Interviewer: A lone histidine stands out at this site, on a surface of strands and loops otherwise rich in small and acidic side chains. The target is a BON domain-containing protein from Planctomycetales, and the binder is a nanobody, numbered sequentially along its chain.

Target: MPSSATLDQVQAHFRRSSYPQMAAYVADVDNGVVTLAGEAPTYYAKQVVQTIAARCPGVAHVANAVEVRSWR

Starting nanobody: QVQLQESGGGLVQAGGSLRLSCAASGIIGIILYYAWYRQTPGKQRERIAIIARSGFTQYVDSVKGRFTISRDDAKNTMYLQMNSLIPEDTAVYYCNLAEWGGGGNENFWGRGTQVTVSS

Co-folded model of the target and the binder:
Amino acid sequence: MPSSATLDQVQAHFRRSSYPQMAAYVADVDNGVVTLAGEAPTYYAKQVVQTIAARCPGVAHVANAVEVRSWR
Amino acid sequence: QVQLQESGGGLVQAGGSLRLSCAASGIIGIILYYAWYRQTPGKQRERIAIIARSGFTQYVDSVKGRFTISRDDAKNTMYLQMNSLIPEDTAVYYCNLAEWGGGGNENFWGRGTQVTVSS
């Protein structure tokens, strides 16, 4: 059985991705549940951060609390 | 099902303080985060503060340094301390909660509480 991802593992996963700066959106990781928070300029960016988090081994669920602020 | 009740709103003079509370009942799973939103007439509802289970917090620039979000896990209650209030803070304030492992909806909302800041 694969173990649940930790905060450090999720952050390292982001740092290895095409968007390493998006590690800053990781607010919490608990028992394989990732909470994402912060502000993104587009809905696409909100989707990207969720997709990266969901692909991390040991992540069971992503709670995406990133807010889209698209004013320029 | 999860229910949220806001309290602590009201009328206050500019420069004053208010403390909002949001009491959650019906929690079956784990509370992932709480947030405060506010809405003024003619504008979109905006999130002004969030507090995650880890203690992570974030604020919008317009309230940073004046507002403090906090949680009391023993009471399933979140608070918003609002200091140095200005007329632009006048809005309906909504409590928001995300739950994981409760079976149904993940996000829940309160009915809102009015805050009015007079100049």

How do the two meet?

Designer: The structures and binding outcomes here all come from computation, and none from an assay. The nanobody's CDR2 lies along the target's A27, D28 and D30, CDR1 rests on V33, T35 and A65, and CDR3 reaches that histidine, H61. Framework residues hold the target's E67.

Interviewer: The first candidate carries the nanobody mutations L32->F, S54->F and F56->W. L32 touches the target's V33, S54 hydrogen-bonds to the A27 backbone and touches D28, and F56 covers A27 and A37. What happens?

Designer: It scores far below the starting design and has no reliable docked position. Three enlargements may crowd the interface, though none can be singled out.

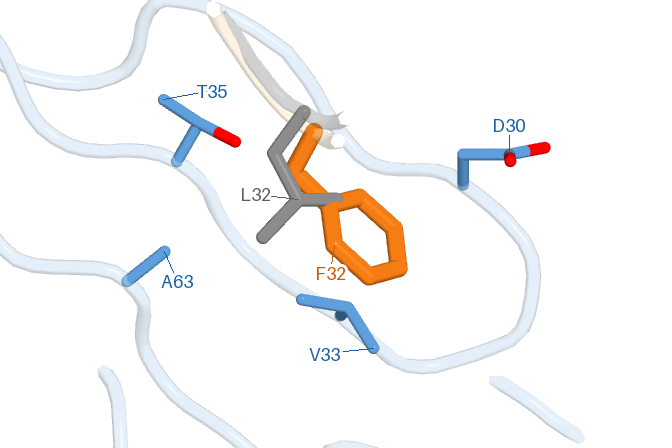
L32->F near the target's V33 and T35, with the old side chain gray, the new one orange and target residues blue. Each close-up shows one of several predicted models, with close polar atoms joined by dashes; the text counts only contacts that most of the models share.

Interviewer: What about F56->R alone, replacing the ring over the target's A27 and A37?

Designer: That is predicted to be neutral, so the starting design remains the running best. R56 forms a salt bridge with the target's D28 and touches L7. The pose shifts, however, and the binder's L32 and R47 lose contacts, so gains and losses may cancel.

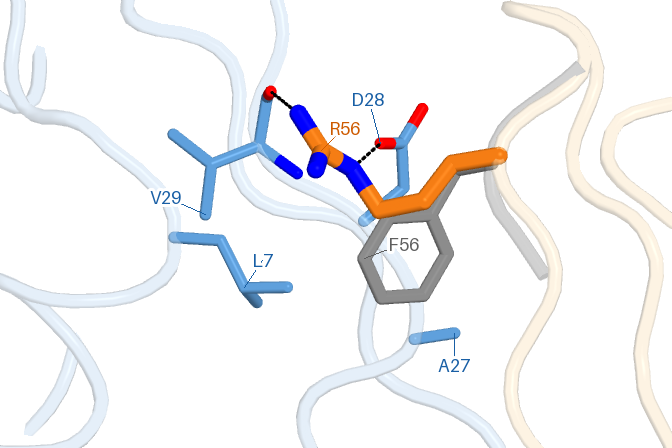
F56->R near the target's L7, A27 and D28, with the old binder laid onto the new pose.

Interviewer: The binder's A52 only grazes the target's A27 and D28. How does A52->F fare?

Designer: It is predicted to impair binding severely. The ring reaches the target's A27, T35 and A37, but the binder's S54 loses its hold on A27 and D28, and F56 leaves A27. In this setting the ring seems to displace its neighbors.

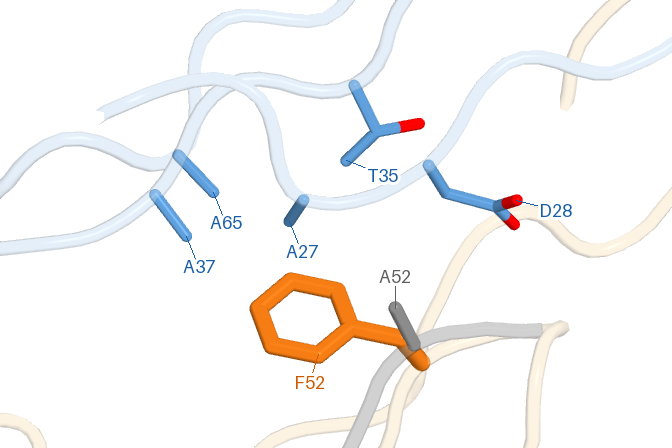
A52->F near the target's A27, T35 and A37.

Interviewer: And S54->D, at the serine that bonds to the target's A27 backbone and touches D28?

Designer: This is a much poorer predicted binder, with no dependable pose. A carboxylate beside the target's D28 probably brings repulsion, and it cannot donate a hydrogen bond as the hydroxyl can.

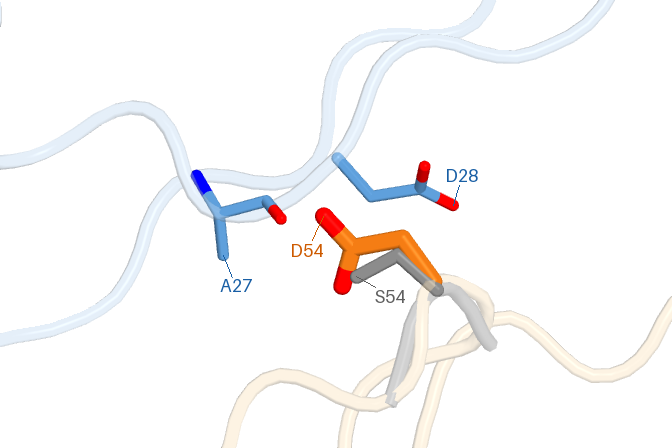
S54->D near the target's A27 and D28, laid onto the earlier pose.

Interviewer: Next come S54->H, F56->Q and E106->A. The first two sit by the target's A27, and E106, in CDR3, hydrogen-bonds to H61. What is the result?

Designer: The set is predicted to be strongly deleterious. H54 bonds to the target's D28 and Q56 still touches A27, but A106 has no stable partner. The pose moves and the binder's R47 loses its salt bridge to E67. Those losses may outweigh the new bond.

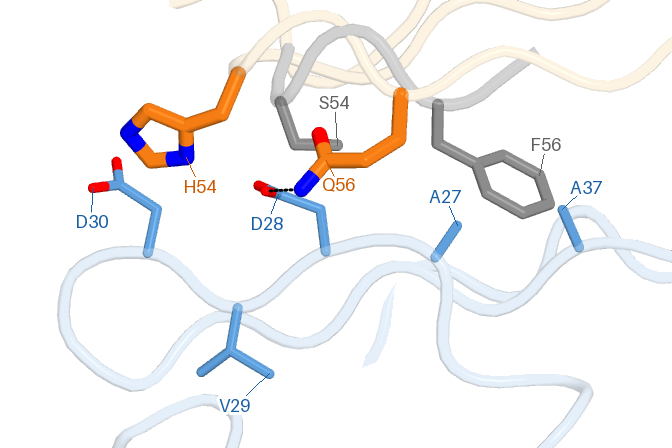
S54->H and F56->Q near the target's A27, D28 and D30.

Interviewer: Y33, in CDR1, rests against the target's T35 and A65. What does Y33->W do?

Designer: It scores far below the running best, and the complex cannot be placed with confidence. The larger indole may not fit where the tyrosine lies against the target.

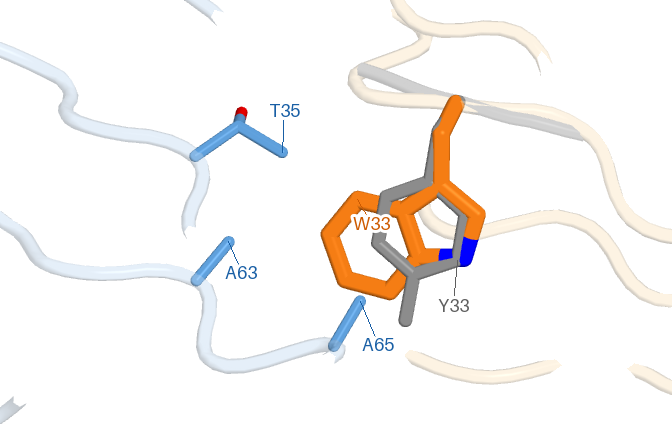
Y33->W near the target's T35, A63 and A65, laid onto the earlier pose.

Interviewer: Suppose Y33->F comes with L32->F and S54->Y, altering the contacts with the target's T35 and A65, V33, and A27 and D28?

Designer: Predicted binding is greatly impaired, again without a trustworthy pose. Y33->F removes only a hydroxyl, so the two new rings are more natural suspects, but the effects cannot be separated.

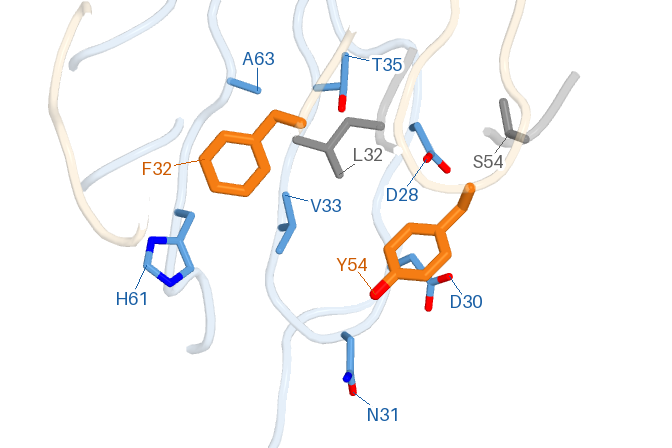
L32->F and S54->Y near the target's D28, D30 and V33.

Interviewer: N105, in CDR3, has no lasting contact with the target. What comes of N105->D?

Designer: It is predicted to be beneficial and becomes the running best. D105 hydrogen-bonds to the target's H61, plausibly because a carboxylate is a good acceptor for histidine. The pose shifts too: the binder's L32 moves from V33 to H61 and A63, Y33 trades T35 for A63, and S54 lets go of the A27 backbone.

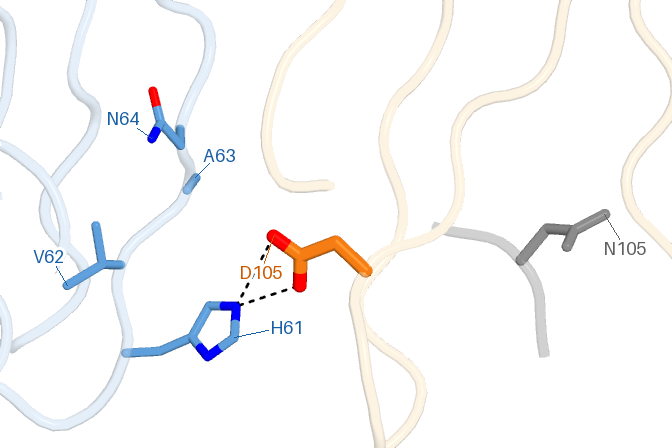
N105->D near the target's H61 and A63, with the old binder laid onto the new pose.

Interviewer: With D105 kept, a candidate adds L32->T, F56->D and W100->L. L32 now touches the target's H61 and A63, F56 touches A27 and D28, and W100 lies against H61. How does it compare?

Designer: It falls far below the running best in score, with no convincing pose. Less packing around the target's H61 and an acid beside D28 could both contribute.

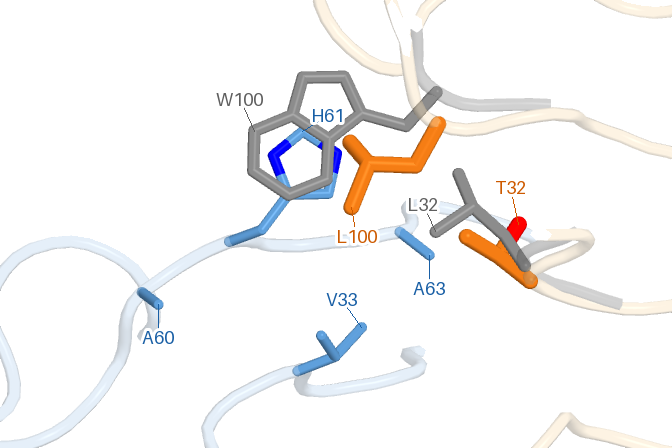
L32->T and W100->L near the target's H61 and A63, laid onto the earlier pose.

Interviewer: The binder's R53 forms a salt bridge with the target's D30, touches V33, and bonds to D28 through its backbone. What about R53->Q?

Designer: It is a poorer predicted binder. Q53 merely brushes D28, and CDR1 slides back toward its starting contacts. The arginine's charge and reach appear to help hold the newer pose.

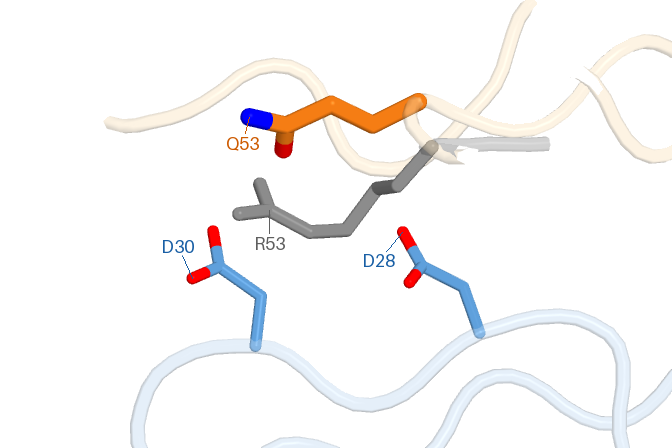
R53->Q near the target's D28 and D30, with the old binder laid onto the new pose.

Interviewer: Then R53->M, S54->Y and F56->L change three CDR2 residues that all meet the target's D28, where S54 now makes backbone and side-chain hydrogen bonds. What follows?

Designer: They are predicted to be highly deleterious, and no clear binding mode emerges. Removing a positive charge and a small hydroxyl probably leaves this acidic strand poorly matched.

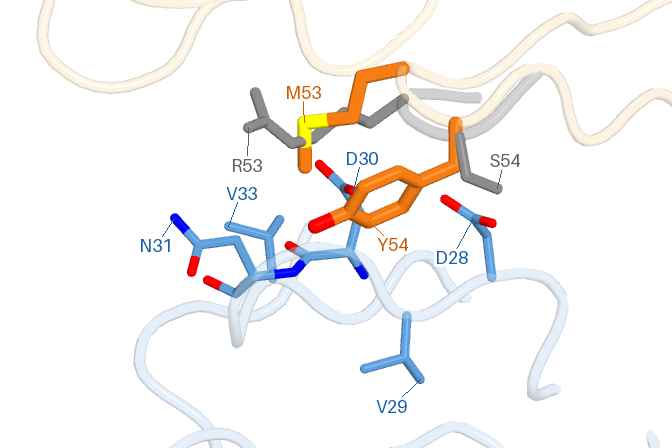
R53->M and S54->Y near the target's D28, D30 and V33, laid onto the earlier pose.

Interviewer: How about Y33->D, A52->D and D105->G? Y33 touches the target's A63 and A65, A52 touches D28 and T35, and D105 bonds to H61.

Designer: That candidate scores far below the running best and cannot be docked reliably. It removes a ring, places an acid near D28 and deletes the side chain that bonds to H61, and any of these could be costly.

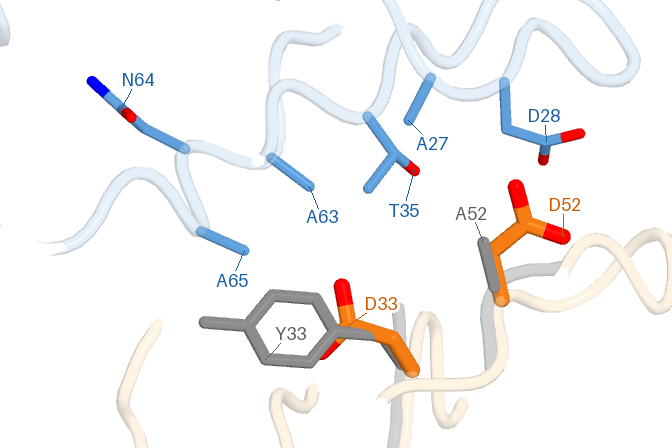
Y33->D and A52->D near the target's D28, T35 and A65, laid onto the earlier pose.

Interviewer: R53->K, S54->T and D105->N alter the partners of the target's D30, D28 and H61, respectively. How do they do?

Designer: Together they are predicted to impair binding greatly. K53 keeps the salt bridge and T54 still bonds to D28, but both backbone bonds to D28 disappear, as does the contact from 53 to V33. N105 loses H61, which the binder's E106 picks up. Similar chemistry apparently does not preserve the geometry, though undoing N105->D may explain part of the drop.

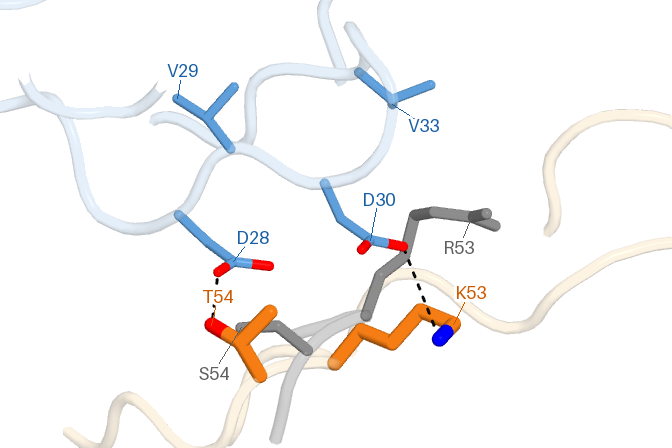
R53->K and S54->T near the target's D28, D30 and V33.

Interviewer: Now F56->R comes with W100->R and G102->D. F56 touches the target's A27 and D28, W100 touches H61, and G102 has no steady partner. What is the prediction?

Designer: The trio is predicted to improve binding, and all three mutations pass into the running best. R56 forms a salt bridge with D28, R100 still lies against H61, and D102 makes no lasting contact. The bridge is a plausible help, but F56->R alone was neutral on the starting design, so the credit stays with the group.

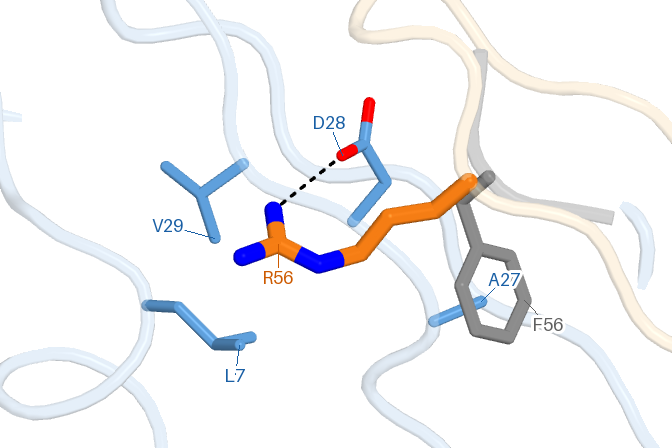
F56->R near the target's L7, A27 and D28.

Interviewer: What if R56->L replaces that arginine paired with the target's D28?

Designer: It scores below the running best. L56 touches the target's L7 instead, and the pose shifts, taking CDR1 away from H61 and A63. In this background, pairing with the aspartate seems more useful than a hydrophobic contact.

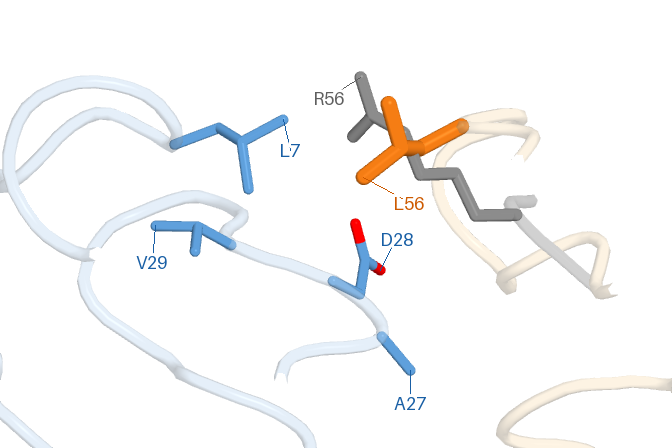
R56->L near the target's L7, A27 and D28.

Interviewer: A52->F comes up again, with A52 now against the target's D28 and T35. How does it fare here?

Designer: This time it is a better predicted binder and becomes the running best. F52 spreads over the target's A27, D28, T35 and A37, although the binder's Y33 leaves A63 and R47 loses its salt bridge to E67. The same mutation was strongly deleterious in the earlier prediction. With the pose shifted and the ring at 56 gone, there may now be room for a ring at 52.

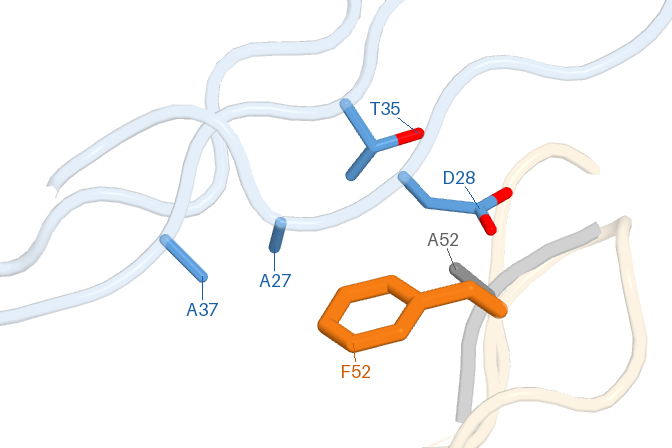
A52->F near the target's A27, D28, T35 and A37.

Interviewer: With F52 in place, what does S54->E do to the serine bonded twice to the target's D28?

Designer: It is predicted to be severely deleterious, leaving no credible pose. As with aspartate, a negative charge facing D28 is a likely cause, and the extra length may add crowding.

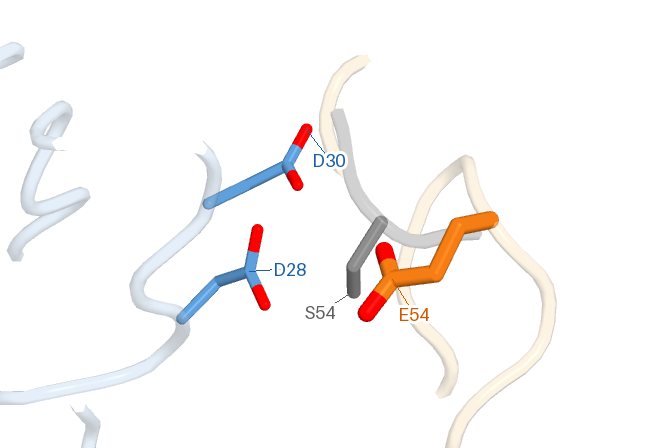
S54->E near the target's D28 and D30.

Interviewer: Take Y33->E, I50->F and R53->V. Y33 rests on the target's A65, I50 hardly reaches it, and R53 holds D28, D30 and V33. What happens?

Designer: The candidate is a far poorer predicted binder, and its placement is uncertain. Valine cannot bridge to D30 and glutamate is an unlikely match for A65, while the role of F50 is unclear.

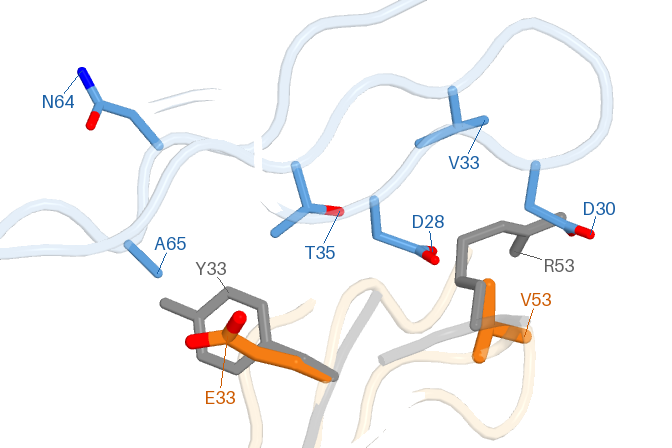
R53->V and Y33->E near the target's D30, V33 and A65, laid onto the earlier pose.

Interviewer: And L32->V, Y33->D and R100->K, at the residues touching the target's A63, A65 and H61, respectively?

Designer: They score far below the running best. V32 and K100 keep their partners, but D33 only skims T35 and A65, and the binder's Q44 loses its hydrogen bond to S70. The missing tyrosine packing is a plausible cause, though it is not isolated here.

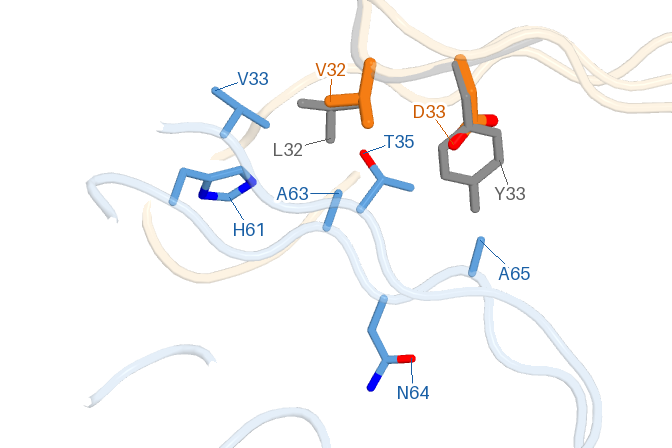
L32->V and Y33->D near the target's T35, A63 and A65.

Interviewer: Which design is the best overall?

Designer: The one carrying A52->F, F56->R, W100->R, G102->D and N105->D. It scores far above the start and has a confidently modelled interface.

Final nanobody: QVQLQESGGGLVQAGGSLRLSCAASGIIGIILYYAWYRQTPGKQRERIAIIFRSGRTQYVDSVKGRFTISRDDAKNTMYLQMNSLIPEDTAVYYCNLAERGDGGDENFWGRGTQVTVSS

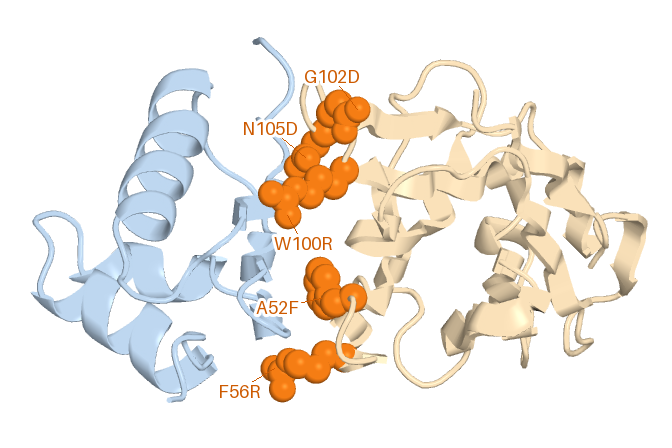
The whole final complex, with the target pale blue, the binder pale orange and the side chains that differ from the start as orange spheres.

Interviewer: So what does this target want from a binder?

Designer: The predictions favor a CDR2 that complements the target's acidic strand: arginine at 53 for D30 and V33, and a small serine at 54 for D28. Phenylalanine at 52 covers the target's A27, T35 and A37, but is favored only in the later background. Arginine is preferred to leucine at 56, although it is not among the final model's steady contacts.

At the target's H61, they favor aspartate at the binder's 105, with R100 packed alongside. L32 and Y33 cover the target's A63 and A65, while the framework's Y37, R47 and Q44 hold E67, the A65 backbone and S70.

They disfavor acids at the binder's 54, loss of the arginine at 53, and tryptophan at 33. Larger side chains at 54, acids at 33 and replacements for L32 also accompany poorer predicted binding, with less certainty about the cause wherever several mutations come together.